# A nanobody against high-potential iron-sulfur protein

The target is high-potential iron-sulfur protein from Betaproteobacteria.

Target sequence: MQTSRRQFMIVAASLASSAALLSKESQAAEMLSESDPTAQTLGYKENATKVDKAKFPKYQAGEACDNCSLYQGKAGAANGPCPIYAGKLVAAKGWCNAYVKKA

Starting nanobody, numbered sequentially along the chain: QVQLVETGGGLVQAGGSLRLSCVASGGDVEIVEMGWFRQAPGKERDFVAGIILNVDVAYYQDSVKGRFTISRDNAKNTVYLQMNSLKPEDTAVYYCKAVFLSRDSDRRVGEVWGRGTLVTVSS

Structure prediction before any mutation:
Amino acid sequence: MQTSRRQFMIVAASLASSAALLSKESQAAEMLSESDPTAQTLGYKENATKVDKAKFPKYQAGEACDNCSLYQGKAGAANGPCPIYAGKLVAAKGWCNAYVKKA
Amino acid sequence: QVQLVETGGGLVQAGGSLRLSCVASGGDVEIVEMGWFRQAPGKERDFVAGIILNVDVAYYQDSVKGRFTISRDNAKNTVYLQMNSLKPEDTAVYYCKAVFLSRDSDRRVGEVWGRGTLVTVSS
């Protein structure tokens, strides 16, 4: 229910069985936590101005998810999906070390 | 279209090692990230390791840190997963995933999955 996966109907579901679908039901996409292990490795912050520049010297002021080529959020939205984090929502004004400037 | 082909799966005894390969081909795209996920029977597909190609940064699920290493081939769109000290709980189908940008003026982002390669670790 997220990526053209077939079925998904149900989801319906039963309780414990539905646990196997934690990667995603779908409906509302999950917000990426700054405590997520991948987020920590890539230095993700929900507010780009809080990025640890000593650990992530690539960061430059003005860079944010909403001007990143990988970001899939709509213009003006507070957050949107990012494929680096399996479609979890990242803050539009956040940043991580996977940042790719829009051309 | 971009296609991913995984190889290197097989049967190995606990404590052993395997090396998986994922070759990306086709499509007029720039691949930005490649990674590995795995799915054990009856479970959801879980992240294992990924590498951001333009900054050459690897990252791992905690349960595989120190045992698994993701790497890339400089000359090709190929990534490897070196799996050492394998345990029965590492038994799963391993899927390669790539995140890419199209080379047209729209620079559209997309993702693609491979078909998977089975790794079985016997005790």
């Amino acid at each position: 229910m997220q990526t053209s996966r077939r079925q998904f109907m149900i989801v319906a579901a039963s309780l414990a069985s539905s646990a196997a679908l934690l990667s995603k039901e779908s409906q509302a996409a999950e917000m990426l936590s700054e405590s997520d292990p991948t987020a920590q490795t890539l230095g993700y912050k929900e507010n780009a101005t809080k990025v640890d520049k000593a650990k992530f010297p690539k960061y430059q002021a003005g860079e944010a998810c909403d001007n990143c080529s990988l970001y899939q959020g709509k213009a003006g939205a507070a957050n949107g999906p990012c494929p680096i984090y399996a479609g979890k929502l990242v803050a539009a004004k956040g940043w991580c070390n996977a940042y790719v400037k829009k051309a | 279209q971009v296609q991913l082909v995984e190889t290197g799966g097989g049967l190995v005894q606990a404590g052993g090692s395997l090396r998986l390969s994922c070759v990306a081909s086709g499509g007029d795209v720039e691949i930005v990230e490649m990674g590995w996920f795995r799915q054990a029977p009856g479970k959801e597909r879980d992240f294992v390791a990924g590498i951001i190609l333009n900054v050459d940064v690897a990252y791992y699920q905690d349960s595989v840190k120190g045992r698994f290493t993701i790497s890339r081939d400089n000359a090709k769109n190929t990534v490897y997963l070196q799996m050492n000290s394998l345990k029965p709980e590492d038994t799963a189908v391993y899927y390669c995933k790539a995140v890419f940008l199209s080379r047209d003026s729209d620079r559209r982002v997309g993702e693609v999955w491979g078909r998977g390669t089975l790794v079985t670790v016997s005790s």

All structures and binding outcomes here are computer predictions, not measurements.

## Contacts from CDR2 and CDR3

The binder's Asn54 grazes target Tyr99 and Val100, and its Lys97 hydrogen-bonds to the backbone of target Pro83. Does N54Q+K97M favour or disfavour binding?

It is predicted to disfavour binding, so the starting design remains the parent, the best design so far. The variant has no reliable placement on the target. Methionine cannot donate lysine's hydrogen bond, though the longer glutamine could also be responsible.

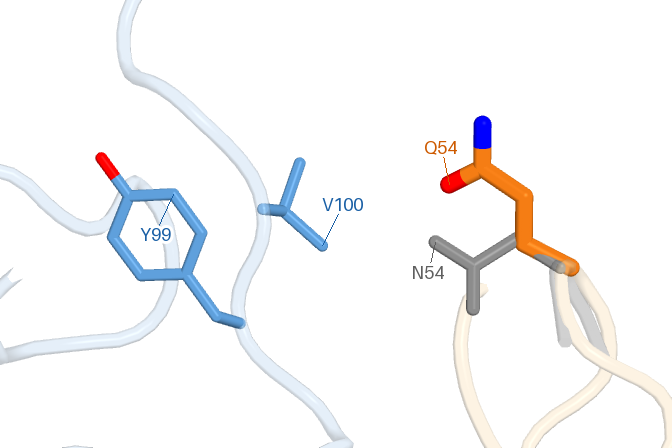
N54Q overlaid on the parent's pose near Tyr99 and Val100, with the old side chain gray, the new one orange and target residues blue. Each close-up shows one of several predicted models, with close polar atoms joined by dashes; some don't hold up in repeat predictions, and the text doesn't count them.

Should Y59F+K97W bind worse than the parent, whose Tyr59 rests on target Thr38 and Thr41 and whose Lys97 bonds to target Pro83?

Yes, it is expected to bind worse, and its pose is uncertain. Position 59 loses a hydroxyl while a bulky ring replaces the flexible lysine, and either might matter.

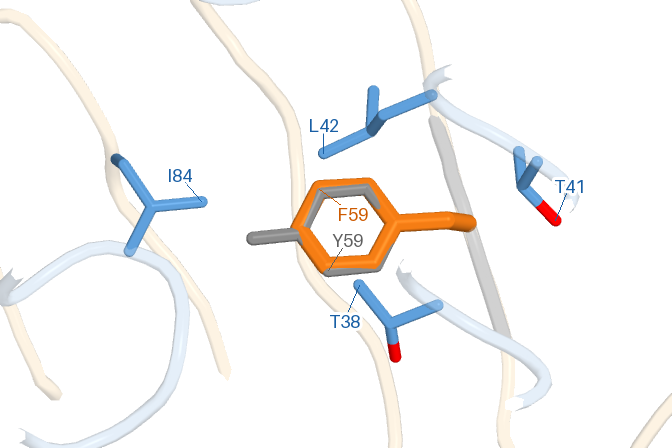
Y59F overlaid on the parent's pose near target Thr38 and Thr41.

Binder Leu101 sits against target Ser69, Leu70 and Val100. Would you expect L101T to destabilise the complex?

Yes, the complex is likely destabilised, with no dependable pose. Threonine is shorter and more polar, and probably covers this largely hydrophobic patch poorly.

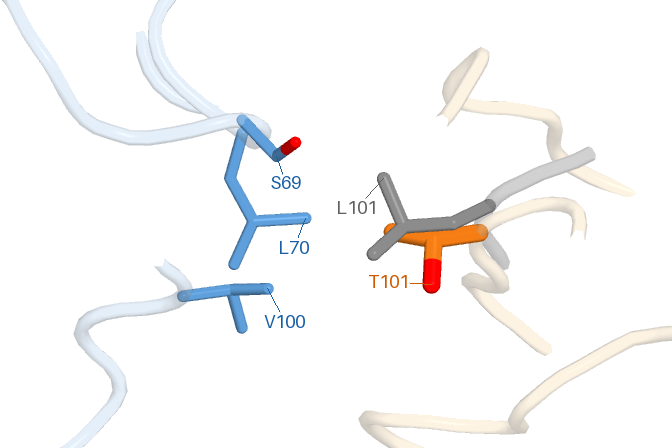
L101T beside target Ser69, Leu70 and Val100.

Does V55T, at a binder valine that leans on target Lys58, bind more tightly or more loosely?

It is predicted to bind more loosely, and its placement is unclear. Threonine has nearly valine's shape with a hydroxyl replacing one methyl, so this position seems to prefer a nonpolar side chain.

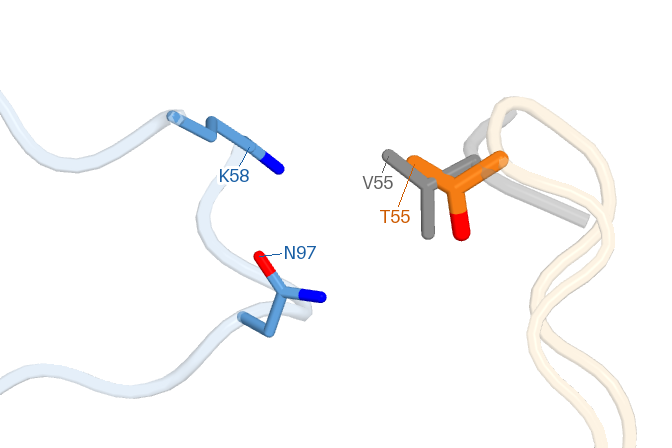
V55T overlaid on the parent's pose near target Lys58 and Asn97.

## Packing across the three loops

Binder Val32 in CDR1 touches target Leu70, and Val109 in CDR3 touches target Gln72. Which way does binding move with V32I+V109I?

Predicted binding moves downward, and no convincing pose emerges. Each mutation adds only one carbon, so at least one site may have little spare room.

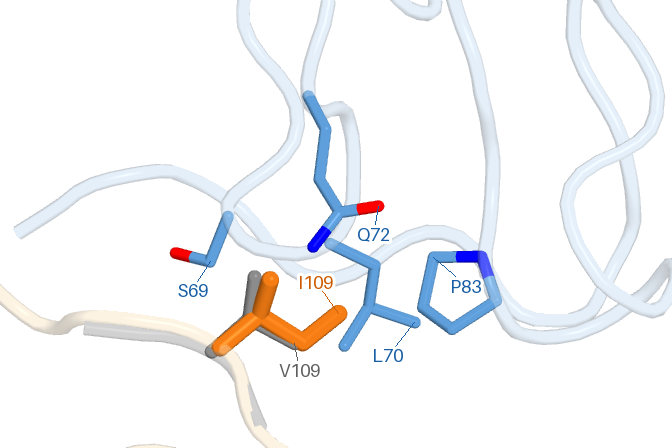
V109I overlaid on the parent's pose near target Leu70 and Gln72.

How does I52L+R107P fare, given that binder Ile52 lies against target Ile84 and Ala98 while Arg107 brushes target Ser69 and Ala103?

It fares worse in the prediction and lacks a trustworthy pose. Leucine branches differently from isoleucine and proline constrains the CDR3 backbone, but their effects cannot be separated here.

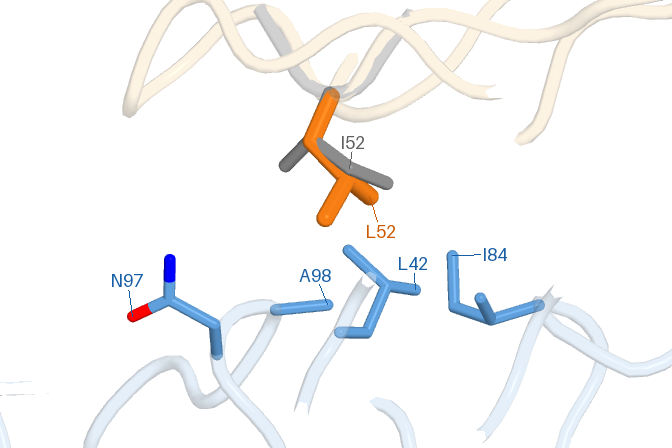
I52L overlaid on the parent's pose near target Ile84 and Ala98.

Does L101R, replacing the binder leucine that meets target Ser69, Leu70 and Val100, favour binding?

The prediction disfavours it, leaving the pose unresolved. Arginine brings a charge to a patch with no acidic partner among these residues, which is probably costly.

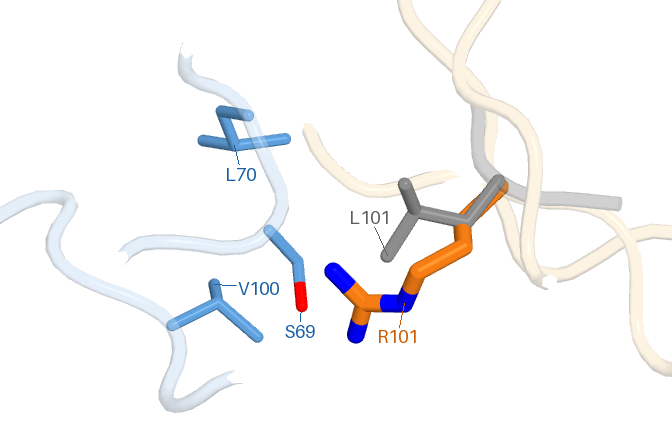
L101R overlaid on the parent's pose near target Ser69, Leu70 and Val100.

Should Y59F+L101W bind worse, with binder Tyr59 on the two target threonines and Leu101 on the target's Leu70 patch both changed?

Yes, weaker binding is expected, again without a credible pose. Tryptophan may be too large, although the missing hydroxyl at 59 could contribute. The starting design is still the parent.

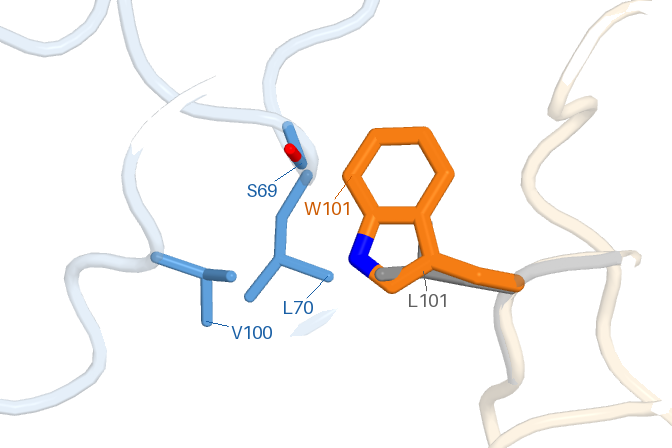
L101W overlaid on the parent's pose near target Ser69, Leu70 and Val100.

## CDR2 and its CDR1 neighbour

Binder Val55 contacts target Lys58, and Tyr59 contacts target Thr38 and Thr41. Would V55I+Y59D destabilise the complex?

No, the complex is likely stabilised, and this variant becomes the parent. The binder shifts, with Ile55 now against target Asn97 and Asp59 hydrogen-bonded to both threonines in the target's helix. The longer hydrophobic side chain, the new bonds or the shift could each explain the gain.

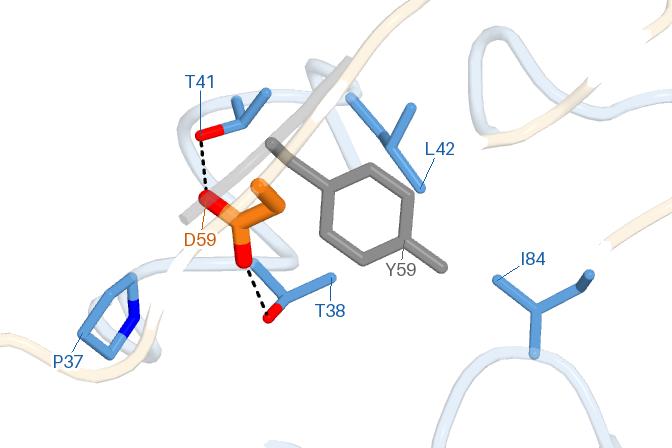
Y59D beside target Thr38 and Thr41.

Binder Asn54 now only skims target Val100. Does N54F bind more tightly or more loosely?

It is predicted to bind far more loosely, with no reliable pose. A large ring may not fit at this edge without displacing the binder.

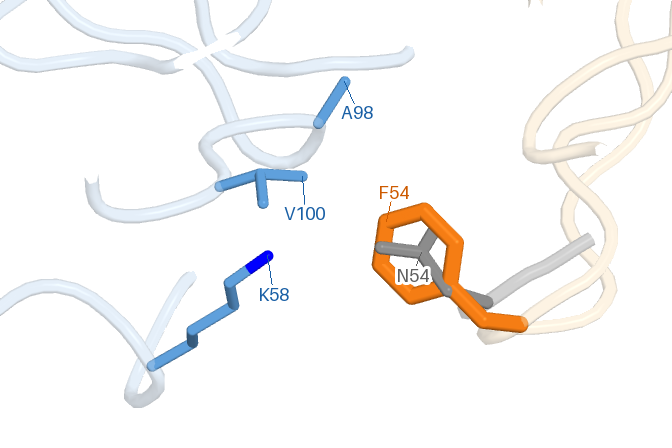
N54F overlaid on the parent's pose near target Ala98 and Val100.

Which way does binding move with E33D, at a binder glutamate resting on target Ile84?

Computed binding moves upward, and the mutation is carried forward. Asp33 still touches Ile84, so the contacts do not explain the gain. Perhaps the shorter side chain fits more easily while keeping the charge.

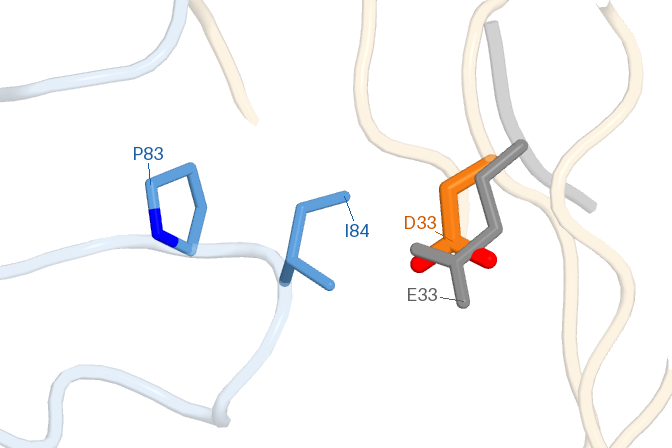
E33D beside target Pro83 and Ile84.

How does N54F fare in this new parent, where binder Asn54 still makes only glancing contact with target Val100?

It is predicted to fare worse and is dropped. Phe54 reaches target Ala98 and Val100, but the pose shifts, and binder Val32 loses target Leu70 while binder Leu101 loses target Val100. The ring appears to gain its contacts at the expense of others.

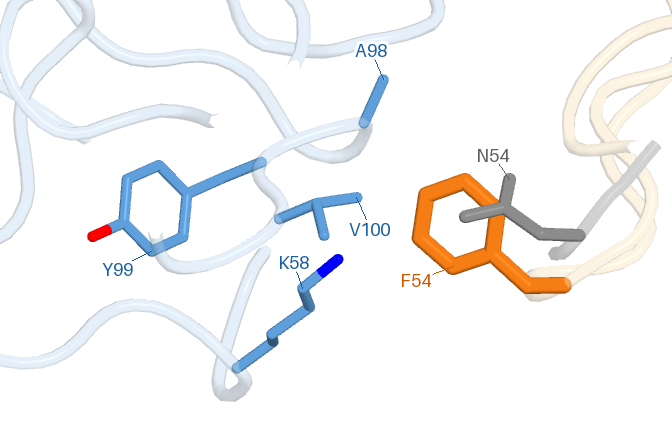
N54F beside target Ala98 and Val100.

## The Leu70 patch and the target helix

Does L101F favour binding, at the binder leucine covering target Ser69, Leu70 and Val100?

It is predicted to disfavour binding. Phe101 touches the same residues, yet the binder moves and its Val32 parts from target Leu70. The ring probably needs more room than leucine, so hydrophobicity alone is not enough.

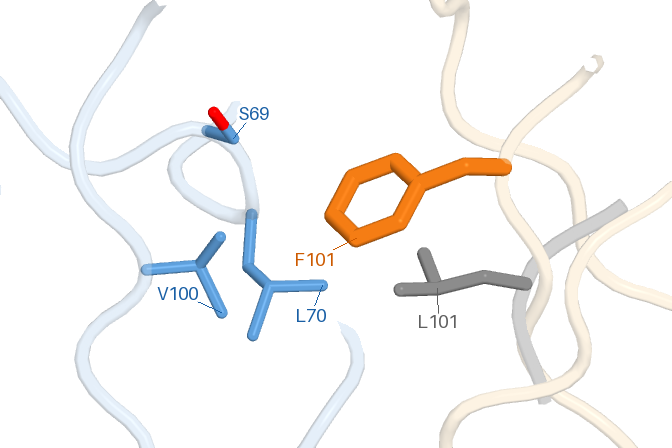
L101F beside target Ser69, Leu70 and Val100.

The parent's Asp59 touches and hydrogen-bonds to target Thr38. Should D59Y bind worse?

No, it is expected to bind better, and it becomes the parent. The restored tyrosine spans target Thr38 and Thr41, and two binder framework residues join in: Phe37 on target Ala86 and Asp62 on target Pro37. Broad packing seems worth more here than the hydrogen bond. This hints that Ile55 drove the gain of V55I+Y59D, though it is never tested alone.

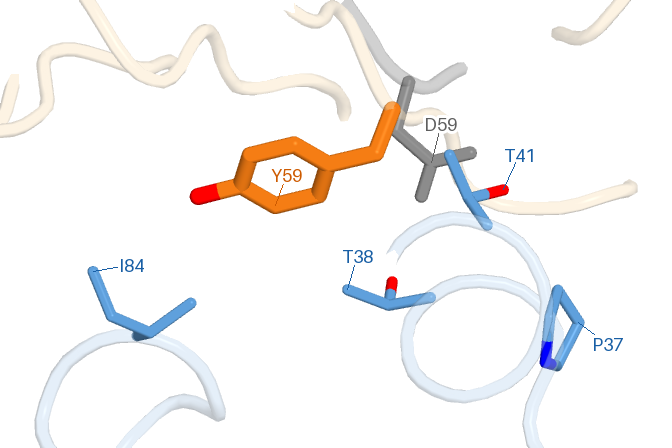
D59Y beside target Pro37, Thr38 and Thr41.

Binder Leu101 now lies on target Ser69 and Leu70. Would L101V destabilise the complex?

Yes, the complex is likely to be greatly destabilised. Val101 keeps only Ser69, and binder Phe37 loses target Ala86, although binder Ile52 picks up target Leu42. Valine appears too short to reach Leu70, and with larger and polar replacements also doing worse, leucine looks closely matched to this site.

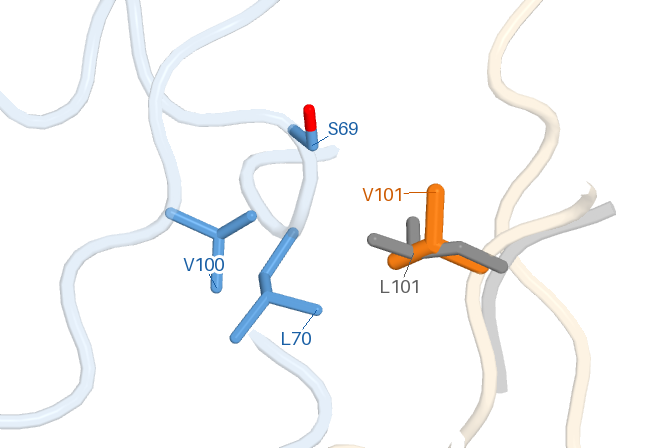
L101V beside target Ser69 and Leu70.

## CDR3 around target Pro83

Binder Ile55 touches target Asn97, and binder Val99 touches target Pro83. Does I55V+V99L bind more tightly or more loosely?

It is predicted to bind more loosely and is set aside. Val55 meets target Lys58 and Asn97, and Leu99 meets target Pro83 and Ile84. However, binder Lys97 loses its hydrogen bond to Pro83, and both new framework contacts disappear. Leucine may wedge the surfaces apart, but the shorter side chain at 55 could share the blame.

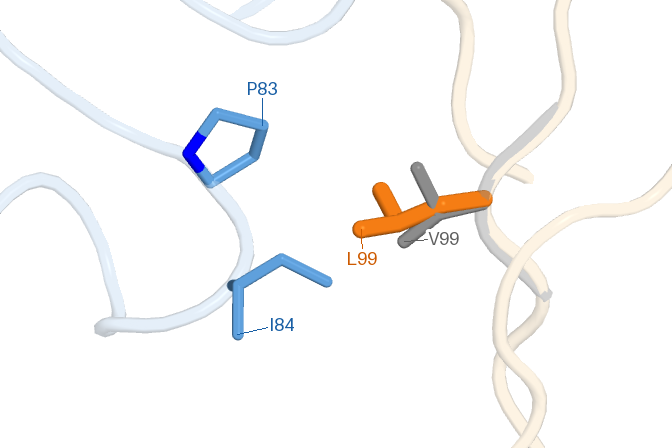
V99L beside target Pro83 and Ile84, with the parent overlaid on the variant's pose.

Binder Asp106 has no lasting target contact, while Glu111 rests on target Pro83. Which way does binding move with D106R+E111I?

Predicted binding moves upward, and both mutations are kept. Ile111 stays on Pro83, Arg106 still has no steady partner, and binder Ile52 gains target Leu42. Isoleucine plausibly suits the nonpolar proline ring better than glutamate does, but the pair also makes CDR3 more positive, so neither earns the credit alone.

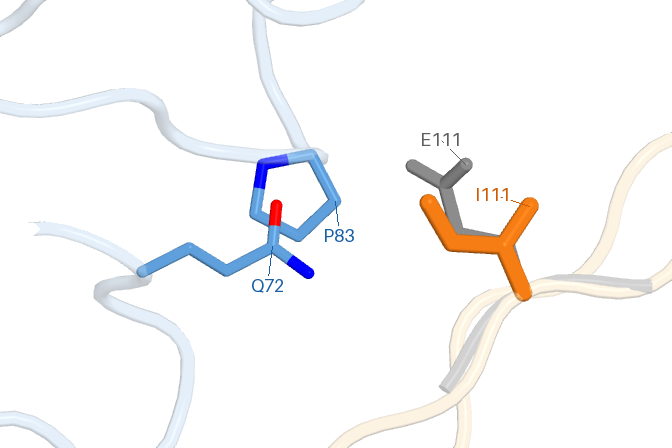
E111I beside target Gln72 and Pro83.

## What this target wants from a binder

The best design carries E33D+V55I+D106R+E111I. It is predicted to bind far better than the starting nanobody, with a confidently modelled interface.

Final sequence: QVQLVETGGGLVQAGGSLRLSCVASGGDVEIVDMGWFRQAPGKERDFVAGIILNIDVAYYQDSVKGRFTISRDNAKNTVYLQMNSLKPEDTAVYYCKAVFLSRDSRRRVGIVWGRGTLVTVSS

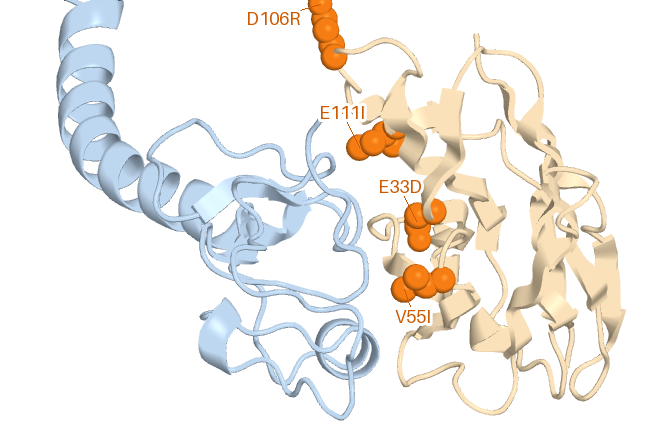
The final complex, with the target pale blue, the binder pale orange and side chains that differ from the start as orange spheres.

The predictions favour closely fitted, mostly aliphatic side chains over two target patches. At Pro83 and Ile84, the binder supplies Val99, Ile111 and Ile52, along with the short Asp33 and a backbone hydrogen bond from Lys97. At Leu70 it supplies Val32, Val109 and Leu101, which outperforms every replacement tried.

Around these patches, the predictions favour binder Tyr59 over aspartate against target Thr38 and Thr41, and a nonpolar residue at 55, with isoleucine meeting target Asn97. Binder Phe37, Asp62 and Arg107 extend the interface to target Ala86, Pro37 and Ala103, respectively.

They argue against phenylalanine at binder position 54, threonine at 55, and shorter, aromatic or charged residues at 101. Replacing Lys97 also looks risky, though it is only tested alongside other mutations. Above all, they warn against added bulk that wins a local contact while pulling established ones apart.